Mutations in a minibinder against a Bacteroidota heme-binding protein

The target is a heme-binding protein from Bacteroidota.

Target sequence: MKKIIILFALIVTNFGWAQQKDASLNQALSINQNGALKLAEQANLEAAKLNKQVSIAVLNNSGVVILLLKGDTVGPHNTEASRRKAYTALSTKTPSFILMKKAADNPTAQNLNTLPELLLLGGGVPIWKDGELIGSIGISGGGSGENDHNIAQKAAENLGFSTSK

Starting binder sequence: YTIYDIDGDREVLTDTGKRYVISKEDGKFYIFMFDARTGRKLGAVTVVREEDLERFFDKYVDEEDRELIRAVVEELRS

Structure prediction before any mutation:
């Protein structure tokens, strides 16, 4: 009786702390280092189907770089482009390949004019889980922007994530 | 000027203070031109068919940049 009550109280207090919210704090789902490593593995597997080595960037939901892996055959600027593609997709919530096509159809002033760090080339995709933006992935070295986009998209989808909300 | 190869696409920083991002996709040229300092998109034309390239260079690319940008676009054509 006493041991059962003590165990129940410990479970309730731990569960209550996990559910507590502070009005000055947000809780958000964000991809972690383990998830980034799995994404990179999937991206490499997809790139290998095209006989390509790729550079891979994974950003968390706040745009912090978790991982930047250089493909052996991918130059330094193109490797940095994978980060810029991932950032573009995260900040716009839109794959950078799709953004490129949309920006071409709508030439008037848009958010693109205020964000000089955006790279409107294929290879960046946002990553969603359960309606939450958890991060992004950027790919370079797949041989084209379309290949890079497809590698990024398949890498996320292979892990059960989505690249659209 | 500086020309970066991004997986077959091009990013060009011109001596005239512009940043070009150039891709060939689906038989069309996507040519984005920005003020390199402010990031503001310049010009209204972004998608250029191959047959319209010389007209695009003559009308929308500053004379100082034309030889450079034409050479970059020519590399993507082949």
């Amino acid at each position: 009786m006493k041991k059962i009550i003590i165990l129940f109280a410990l479970i309730v207090t731990n569960f209550g702390w996990a559910q507590q919210k502070d009005a000055s704090l947000n809780q958000a789902l964000s991809i972690n280092q383990n998830g980034a490593l799995k994404l990179a593995e999937q991206a490499n597997l997809e790139a290998a189907k095209l006989n390509k080595q790729v550079s891979i960037a994974v950003l968390n939901n706040s745009g912090v770089v978790i991982l930047l892996l250089k493909g052996d055959t991918v130059g330094p600027h193109n490797t940095e482009a994978s980060r810029r593609k991932a950032y573009t997709a995260l900040s716009t919530k839109t794959p950078s390949f799709i953004l490129m096509k949309k920006a071409a159809d709508n030439p008037t002033a848009q958010n693109l004019n205020t964000l000089p760090e955006l790279l409107l080339l294929g290879g960046g995709v946002p990553i969603w889980k359960d309606g939450e933006l958890i991060g992004s992935i950027g790919i370079s070295g797949g041989g084209s922007g379309e290949n890079d986009h497809n590698i990024a998209q398949k890498a996320a989808e292979n892990l059960g994530f989505s690249t659209s909300k | 000027y500086t020309i970066y190869d991004i997986d077959g696409d091009r990013e060009v920083l011109t001596d005239t203070g512009k940043r070009y991002v150039i891709s060939k996709e689906d038989g069309k040229f996507y040519i984005f031109m920005f003020d390199a300092r402010t990031g503001r998109k310049l010009g209204a034309v972004t998608v250029v068919r191959e047959e319209d390239l010389e007209r695009f260079f003559d009308k929308y690319v500053d004379e100082e940049d034309r030889e450079l940008i034409r050479a970059v676009v020519e590399e993507l054509r082949s």

Every structure and binding effect described here is a computational prediction, not a measurement.

1. Judged against the starting design, L13Y with V45A confers improved predicted binding, and this mutant becomes the incumbent. Neither strand position has a steady target contact beforehand. Tyr13 now grazes target Arg84, Ala45 grazes target Ala103, Ala104 and Pro107, and binder Phe32 gains contact with target Ala104. The smaller alanine may allow a closer approach to the target helix, but neither mutation is tested alone.

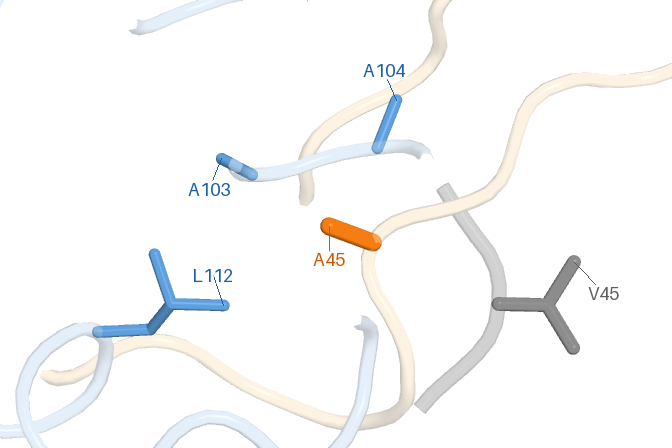
V45A near target Ala103, Ala104 and Leu112, with the old binder laid onto the new pose, the old side chain gray, the new one orange and target residues blue. The close-ups each come from a single predicted structure, whose polar contacts are dashed; a bond that most other predictions lack is treated as absent in the text.

2. For the D7E and G39K mutant, predicted affinity declines, and the incumbent stays. Binder Asp7, in a loop, hydrogen-bonds to the target backbone from Gly141 to Ser144. Glu7 touches Gly141 without those bonds, suggesting that the longer side chain misplaces the carboxylate. In another loop, Lys39 rests against target Thr114 and Pro116, where glycine only brushes Pro116.

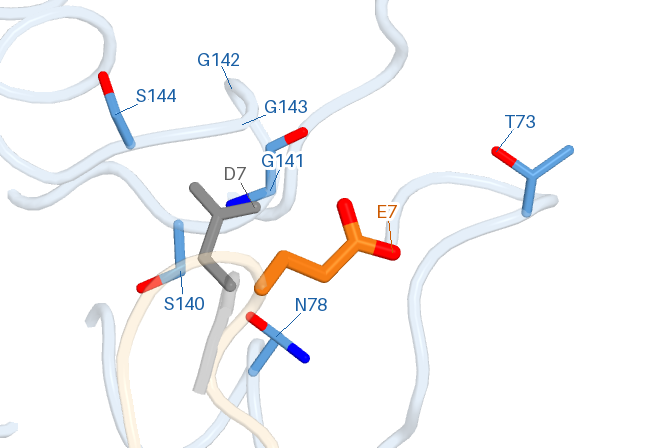
D7E beside target Asn78 and the stretch from Ser140 to Ser144.

3. With Y4F and D5H in place, the binder is predicted to underperform the incumbent, and both are dropped. On the first strand, Phe4 lies against target His77 as tyrosine does, and His5 meets target Asn78 as lightly as aspartate does. The contacts do not explain the decline.

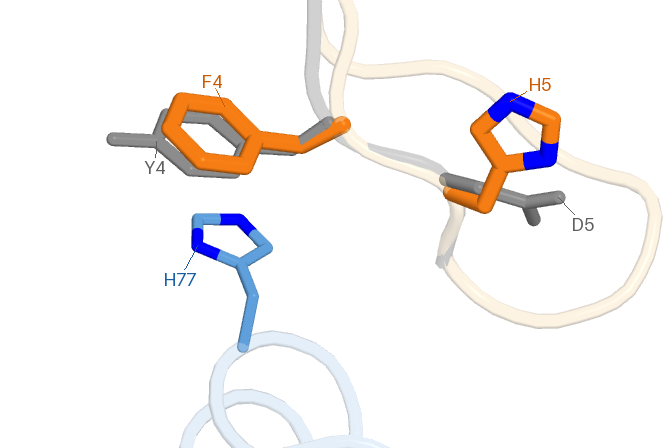
Y4F and D5H with target His77.

4. Our model suggests that E25V with F32N enhances recognition of the target, and both strand mutations carry forward. Val25 keeps the contact with target Phe97 while removing a negative charge near target Glu146, which may relieve repulsion. Asn32 trades the ring's contacts with target Met100, Ala104 and Leu120 for a hydrogen bond to the Met100 backbone, and still touches target Ala103.

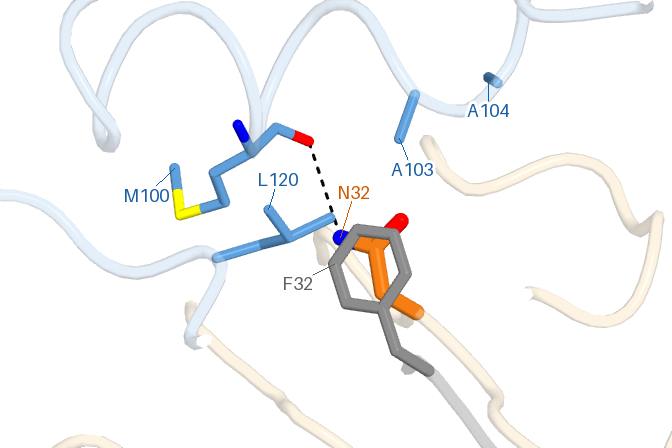
F32N among target Met100, Ala103, Ala104 and Leu120.

5. Per the model, N32Y with F34L probably lowers affinity, so the incumbent stands. Tyr32 keeps the backbone bond to target Met100 and reaches target Leu120. On the same strand, binder residue 34 shifts from Leu120 to target Asn113, while elsewhere binder Ser23 loses Met100. Either mutation could account for the decline.

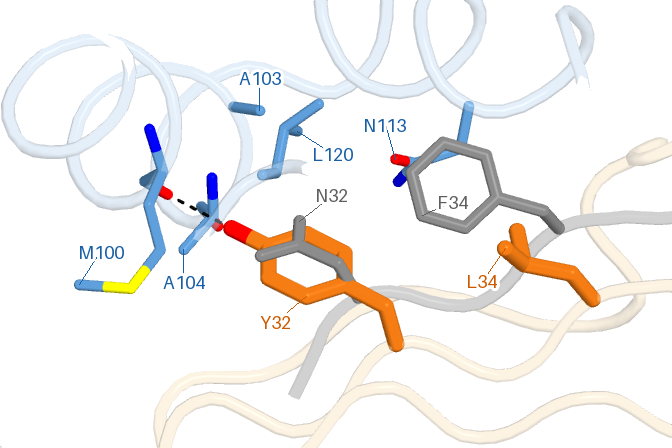
N32Y and F34L with target Met100, Ala103, Asn113 and Leu120.

6. Judged against the incumbent, D7L with V47S confers greatly diminished predicted binding and is discarded. The mutant cannot be placed reliably on the target. In the incumbent, Asp7 bonds to the backbone of target Gly141, and Val47, on the last strand, touches target Ala104. A leucine side chain cannot accept hydrogen bonds, which is a plausible cause, although V47S may contribute.

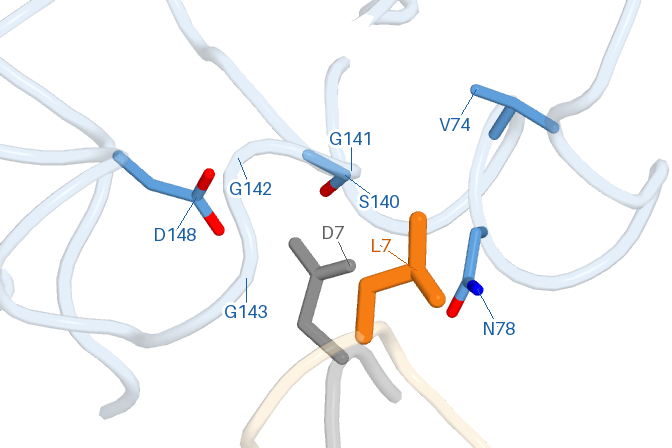
D7L with target Asn78, Gly141 to Gly143 and Asp148.

7. For the N32W and R40W mutant, computed affinity improves, making it the incumbent. Trp32 retains the backbone bond to target Met100 and spreads across target Met100, Lys102, Ala103, Leu112 and Leu120. In the loop, Trp40 keeps arginine's contact with target Asn113 and adds target Asn111. Binder Thr46 also gains a bond to the Ala103 backbone. This comparison alone does not separate the two tryptophans.

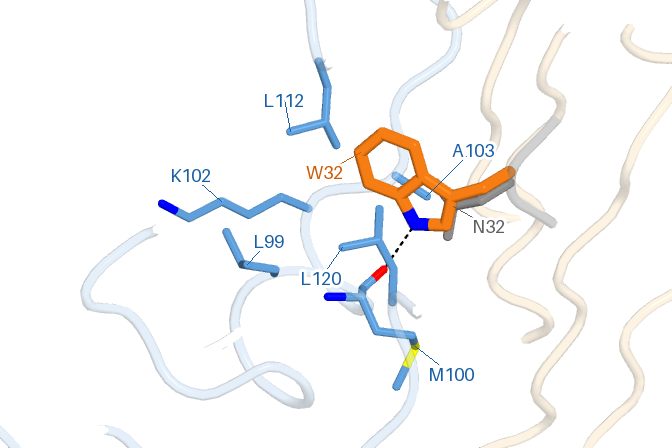
N32W among target Met100, Lys102, Ala103, Leu112 and Leu120.

8. With W40K and K41P in place, the binder is predicted to fall far short of the incumbent, and neither is kept. Lys40 has no steady contact, whereas tryptophan lies against target Asn111 and Asn113. Pro41 meets target Thr114 in place of lysine's faint contacts with target Asn106 and Leu112. Binder Trp32 also loses its bond to target Met100, so the disturbance seems to extend beyond the loop.

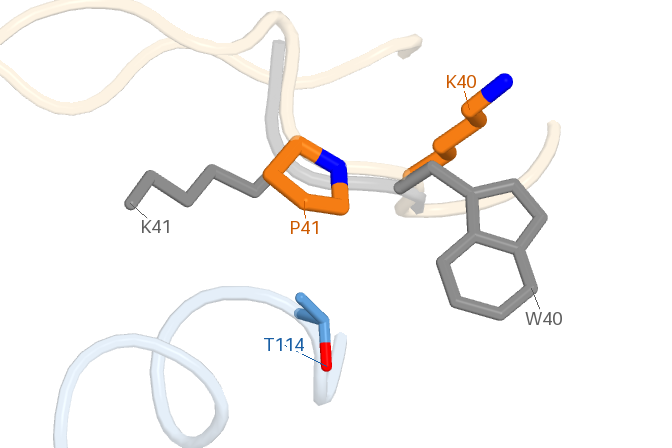
W40K and K41P near target Thr114, with the old binder laid onto the new pose.

9. Our model suggests that E11Y with W40S severely hinders recognition, and the incumbent remains. No dependable structure of the complex emerges. Tyrosine cannot reproduce the salt bridge to target Arg84 made by binder Glu11, a second-strand residue that also hydrogen-bonds to target His77. Serine removes the broad ring of binder Trp40, and both losses may matter.

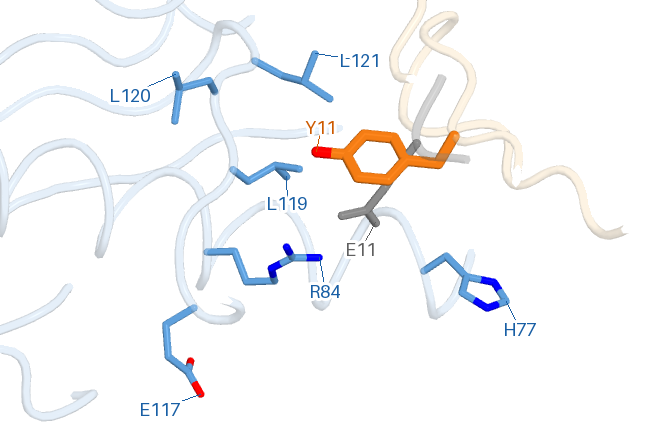
E11Y with target His77, Arg84 and Leu119 to Leu121.

10. Per the model, K41P alone probably lowers affinity sharply, and it is rejected. The binder's placement becomes uncertain, even though Lys41 only skims target Asn106 and Leu112 in the incumbent. Proline restricts the backbone and lacks an amide hydrogen, so it may distort the loop that presents binder Trp40.

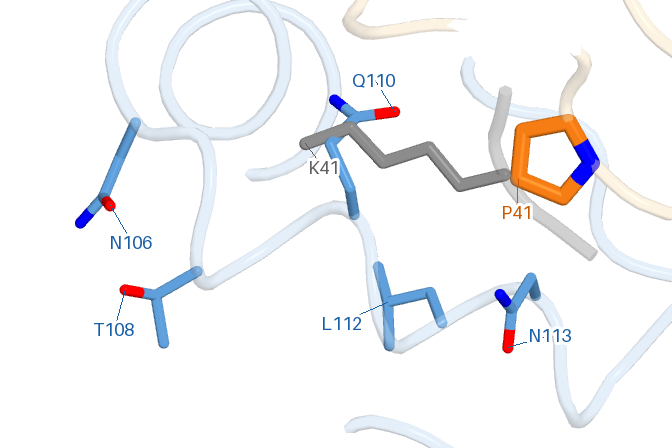
K41P with target Asn106, Gln110, Leu112 and Asn113.

11. Judged against the incumbent, W32N confers improved predicted binding and is adopted. Asn32 gives up tryptophan's reach to target Lys102, Leu112 and Leu120, but hydrogen-bonds to the backbone of target Ala104 as well as Met100. Binder Lys41 gains a bond to the target Ala103 backbone. A compact polar side chain appears to suit this helix end better than a large ring. The new incumbent differs from mutant 4 only by R40W, which points to Trp40 as the source of the gain in mutant 7.

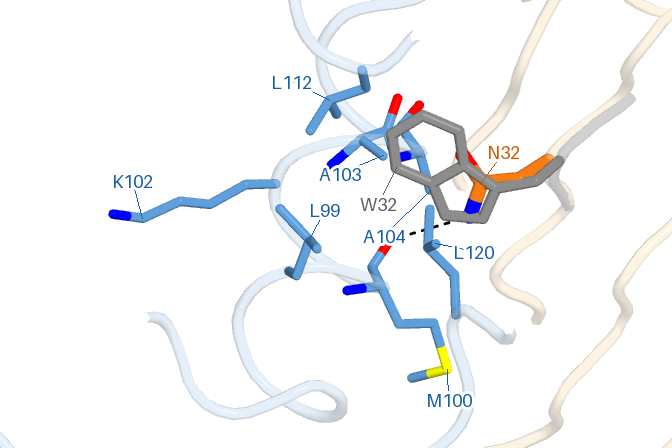
W32N among target Met100, Ala103, Ala104, Leu112 and Leu120.

12. For the W40S mutant, predicted affinity declines steeply, so tryptophan stays. Ser40 makes only glancing contact with target Asn113, against which the indole rests. Binder Lys41 loses its bonds to the backbone of target Ala103 and Asn106, and binder Ala44 loses target Ala104. The large ring may therefore also hold its neighbors in position.

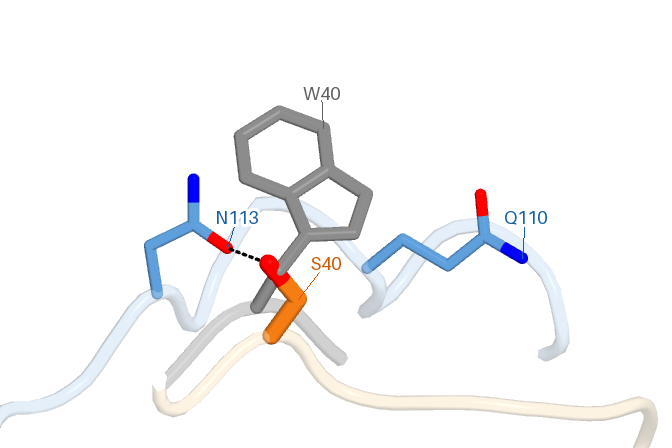
W40S beside target Gln110 and Asn113.

13. With N32F in place, the binder is predicted to underperform the incumbent by a wide margin, and asparagine is retained. Phe32 touches target Met100, Ala103, Ala104 and Leu120, but cannot make asparagine's hydrogen bonds to the helix backbone. Farther away, binder Asp5 and Asp7 lose their bonds to target Asn78. Added nonpolar contact seems a poor substitute for hydrogen bonding here.

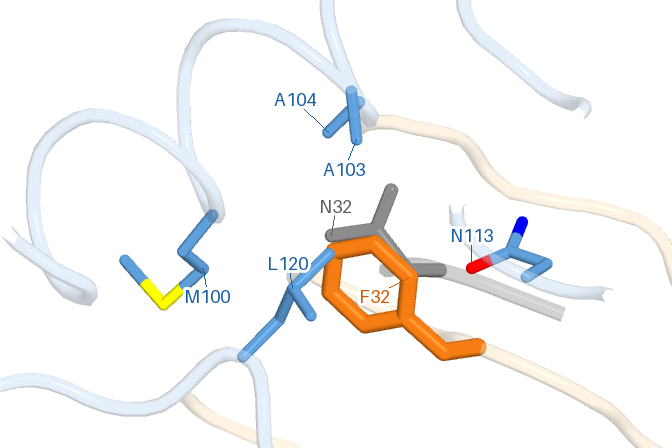
N32F with target Met100, Ala103, Ala104 and Leu120.

14. Our model suggests that Y4I with A45K strongly hinders recognition, and neither carries forward. Ile4 still meets target His77, and Lys45, like alanine, only grazes target Ala104. The losses lie elsewhere: binder Ile6 leaves His77, and binder Lys41 loses its bond to target Asn106 and its contact with target Pro107. Contacts at the mutated sites do not explain so large a drop.

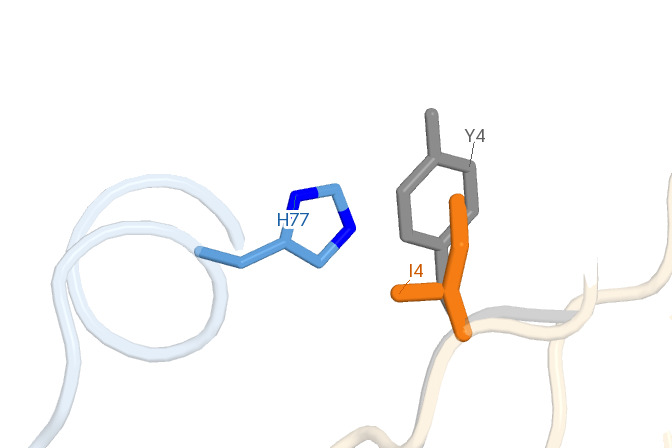
Y4I beside target His77.

15. Per the model, F34E with A36G probably lowers affinity, leaving the incumbent unchanged. Binder Phe34 lightly touches target Leu112, Thr114 and Leu120, whereas Glu34 settles against Thr114 alone. Binder loop position 36 has no steady contact in either form. A charge may be unwelcome near those leucines, or glycine may loosen the loop.

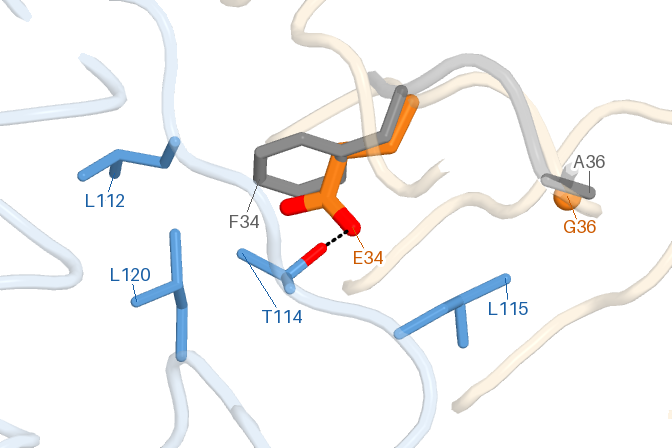
F34E and A36G with target Leu112, Thr114, Leu115 and Leu120.

16. Judged against the incumbent, R19M with V25H confers much weaker predicted binding and is set aside. Both sit on the third strand. Met19 removes a positive charge near target Arg84, but forfeits arginine's hydrogen bonds to target Thr114 and the target Leu118 backbone. Those bonds may outweigh the repulsion. His25 touches target Phe97 as valine does, though its share in the decline is unknown.

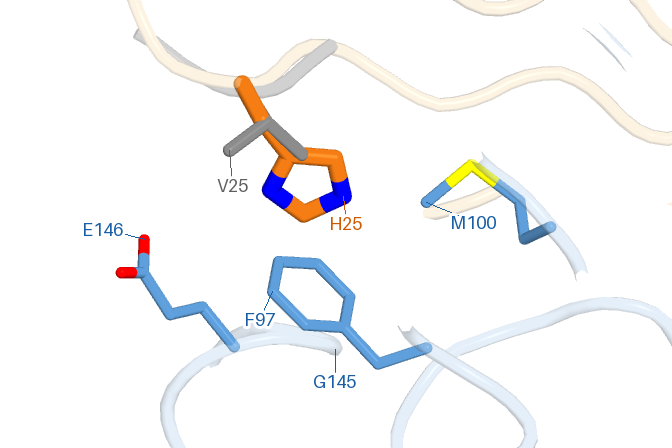
V25H with target Phe97, Met100, Gly145 and Glu146.

17. For the Y30L and K41R mutant, computed affinity declines sharply, and both are discarded. Binder Tyr30, on the fourth strand, covers target Met100, Lys101 and Ala104, whereas Leu30 reaches only target Ala103. Arg41 lacks lysine's bonds to the backbone of target Ala103 and Asn106, and merely brushes target Gln110 and Thr114. The whole binder shifts, and the cause cannot be assigned to either mutation.

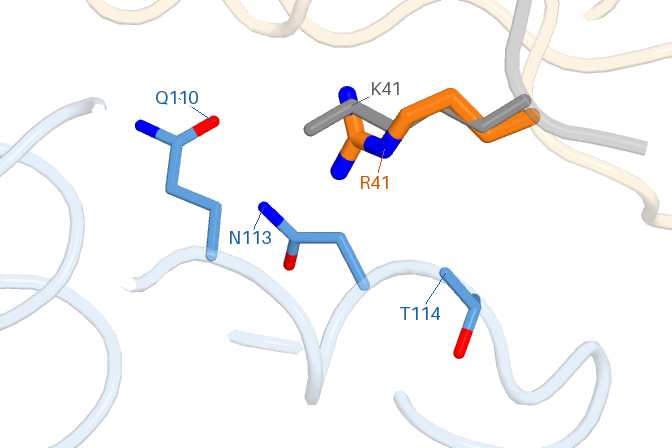
K41R near target Gln110, Asn113 and Thr114, with the old binder laid onto the new pose.

The best design overall is mutant 11, which carries L13Y, E25V, F32N, R40W and V45A. It is predicted to bind far better than the starting design, and its interface is modelled with confidence.

Final binder sequence: YTIYDIDGDREVYTDTGKRYVISKVDGKFYINMFDARTGWKLGAATVVREEDLERFFDKYVDEEDRELIRAVVEELRS

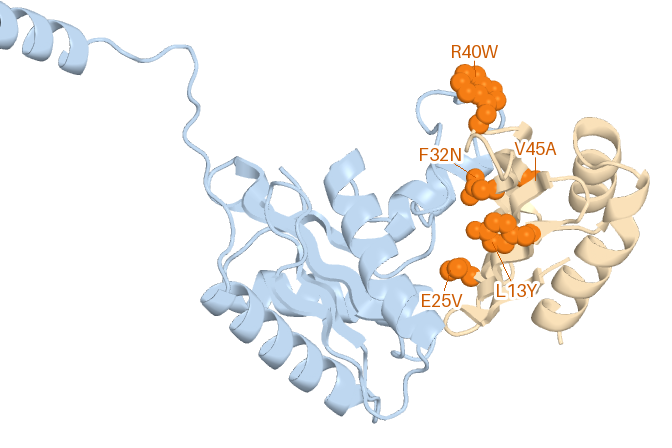
The final complex, with the target pale blue, the binder pale orange and side chains that differ from the start as orange spheres.

The predictions favor a binder that hydrogen-bonds to the target's exposed backbone and supports those bonds with aromatic contacts. The clearest preferences are for a compact amide, binder Asn32, at target Met100 and Ala104, and a large ring, binder Trp40, against target Asn113. Paired mutations give less certain support to a short carboxylate, binder Asp7, at the target's glycine-rich loop. They likewise favor binder Glu11 opposite target Arg84, binder Arg19 and Lys41 as hydrogen-bond donors, binder Tyr4 and Tyr30 against the target helices, and uncharged binder Val25 at target Phe97. Binder Ile6 and Val21 supply nonpolar contact around target Leu121 but are untested.

The predictions disfavor proline at binder position 41, serine at 40, and aromatic rings in place of Asn32, even though those rings touch more of the target. More tentatively, they disfavor lengthening or removing the carboxylate at binder position 7, and replacing binder Phe34 with leucine or glutamate.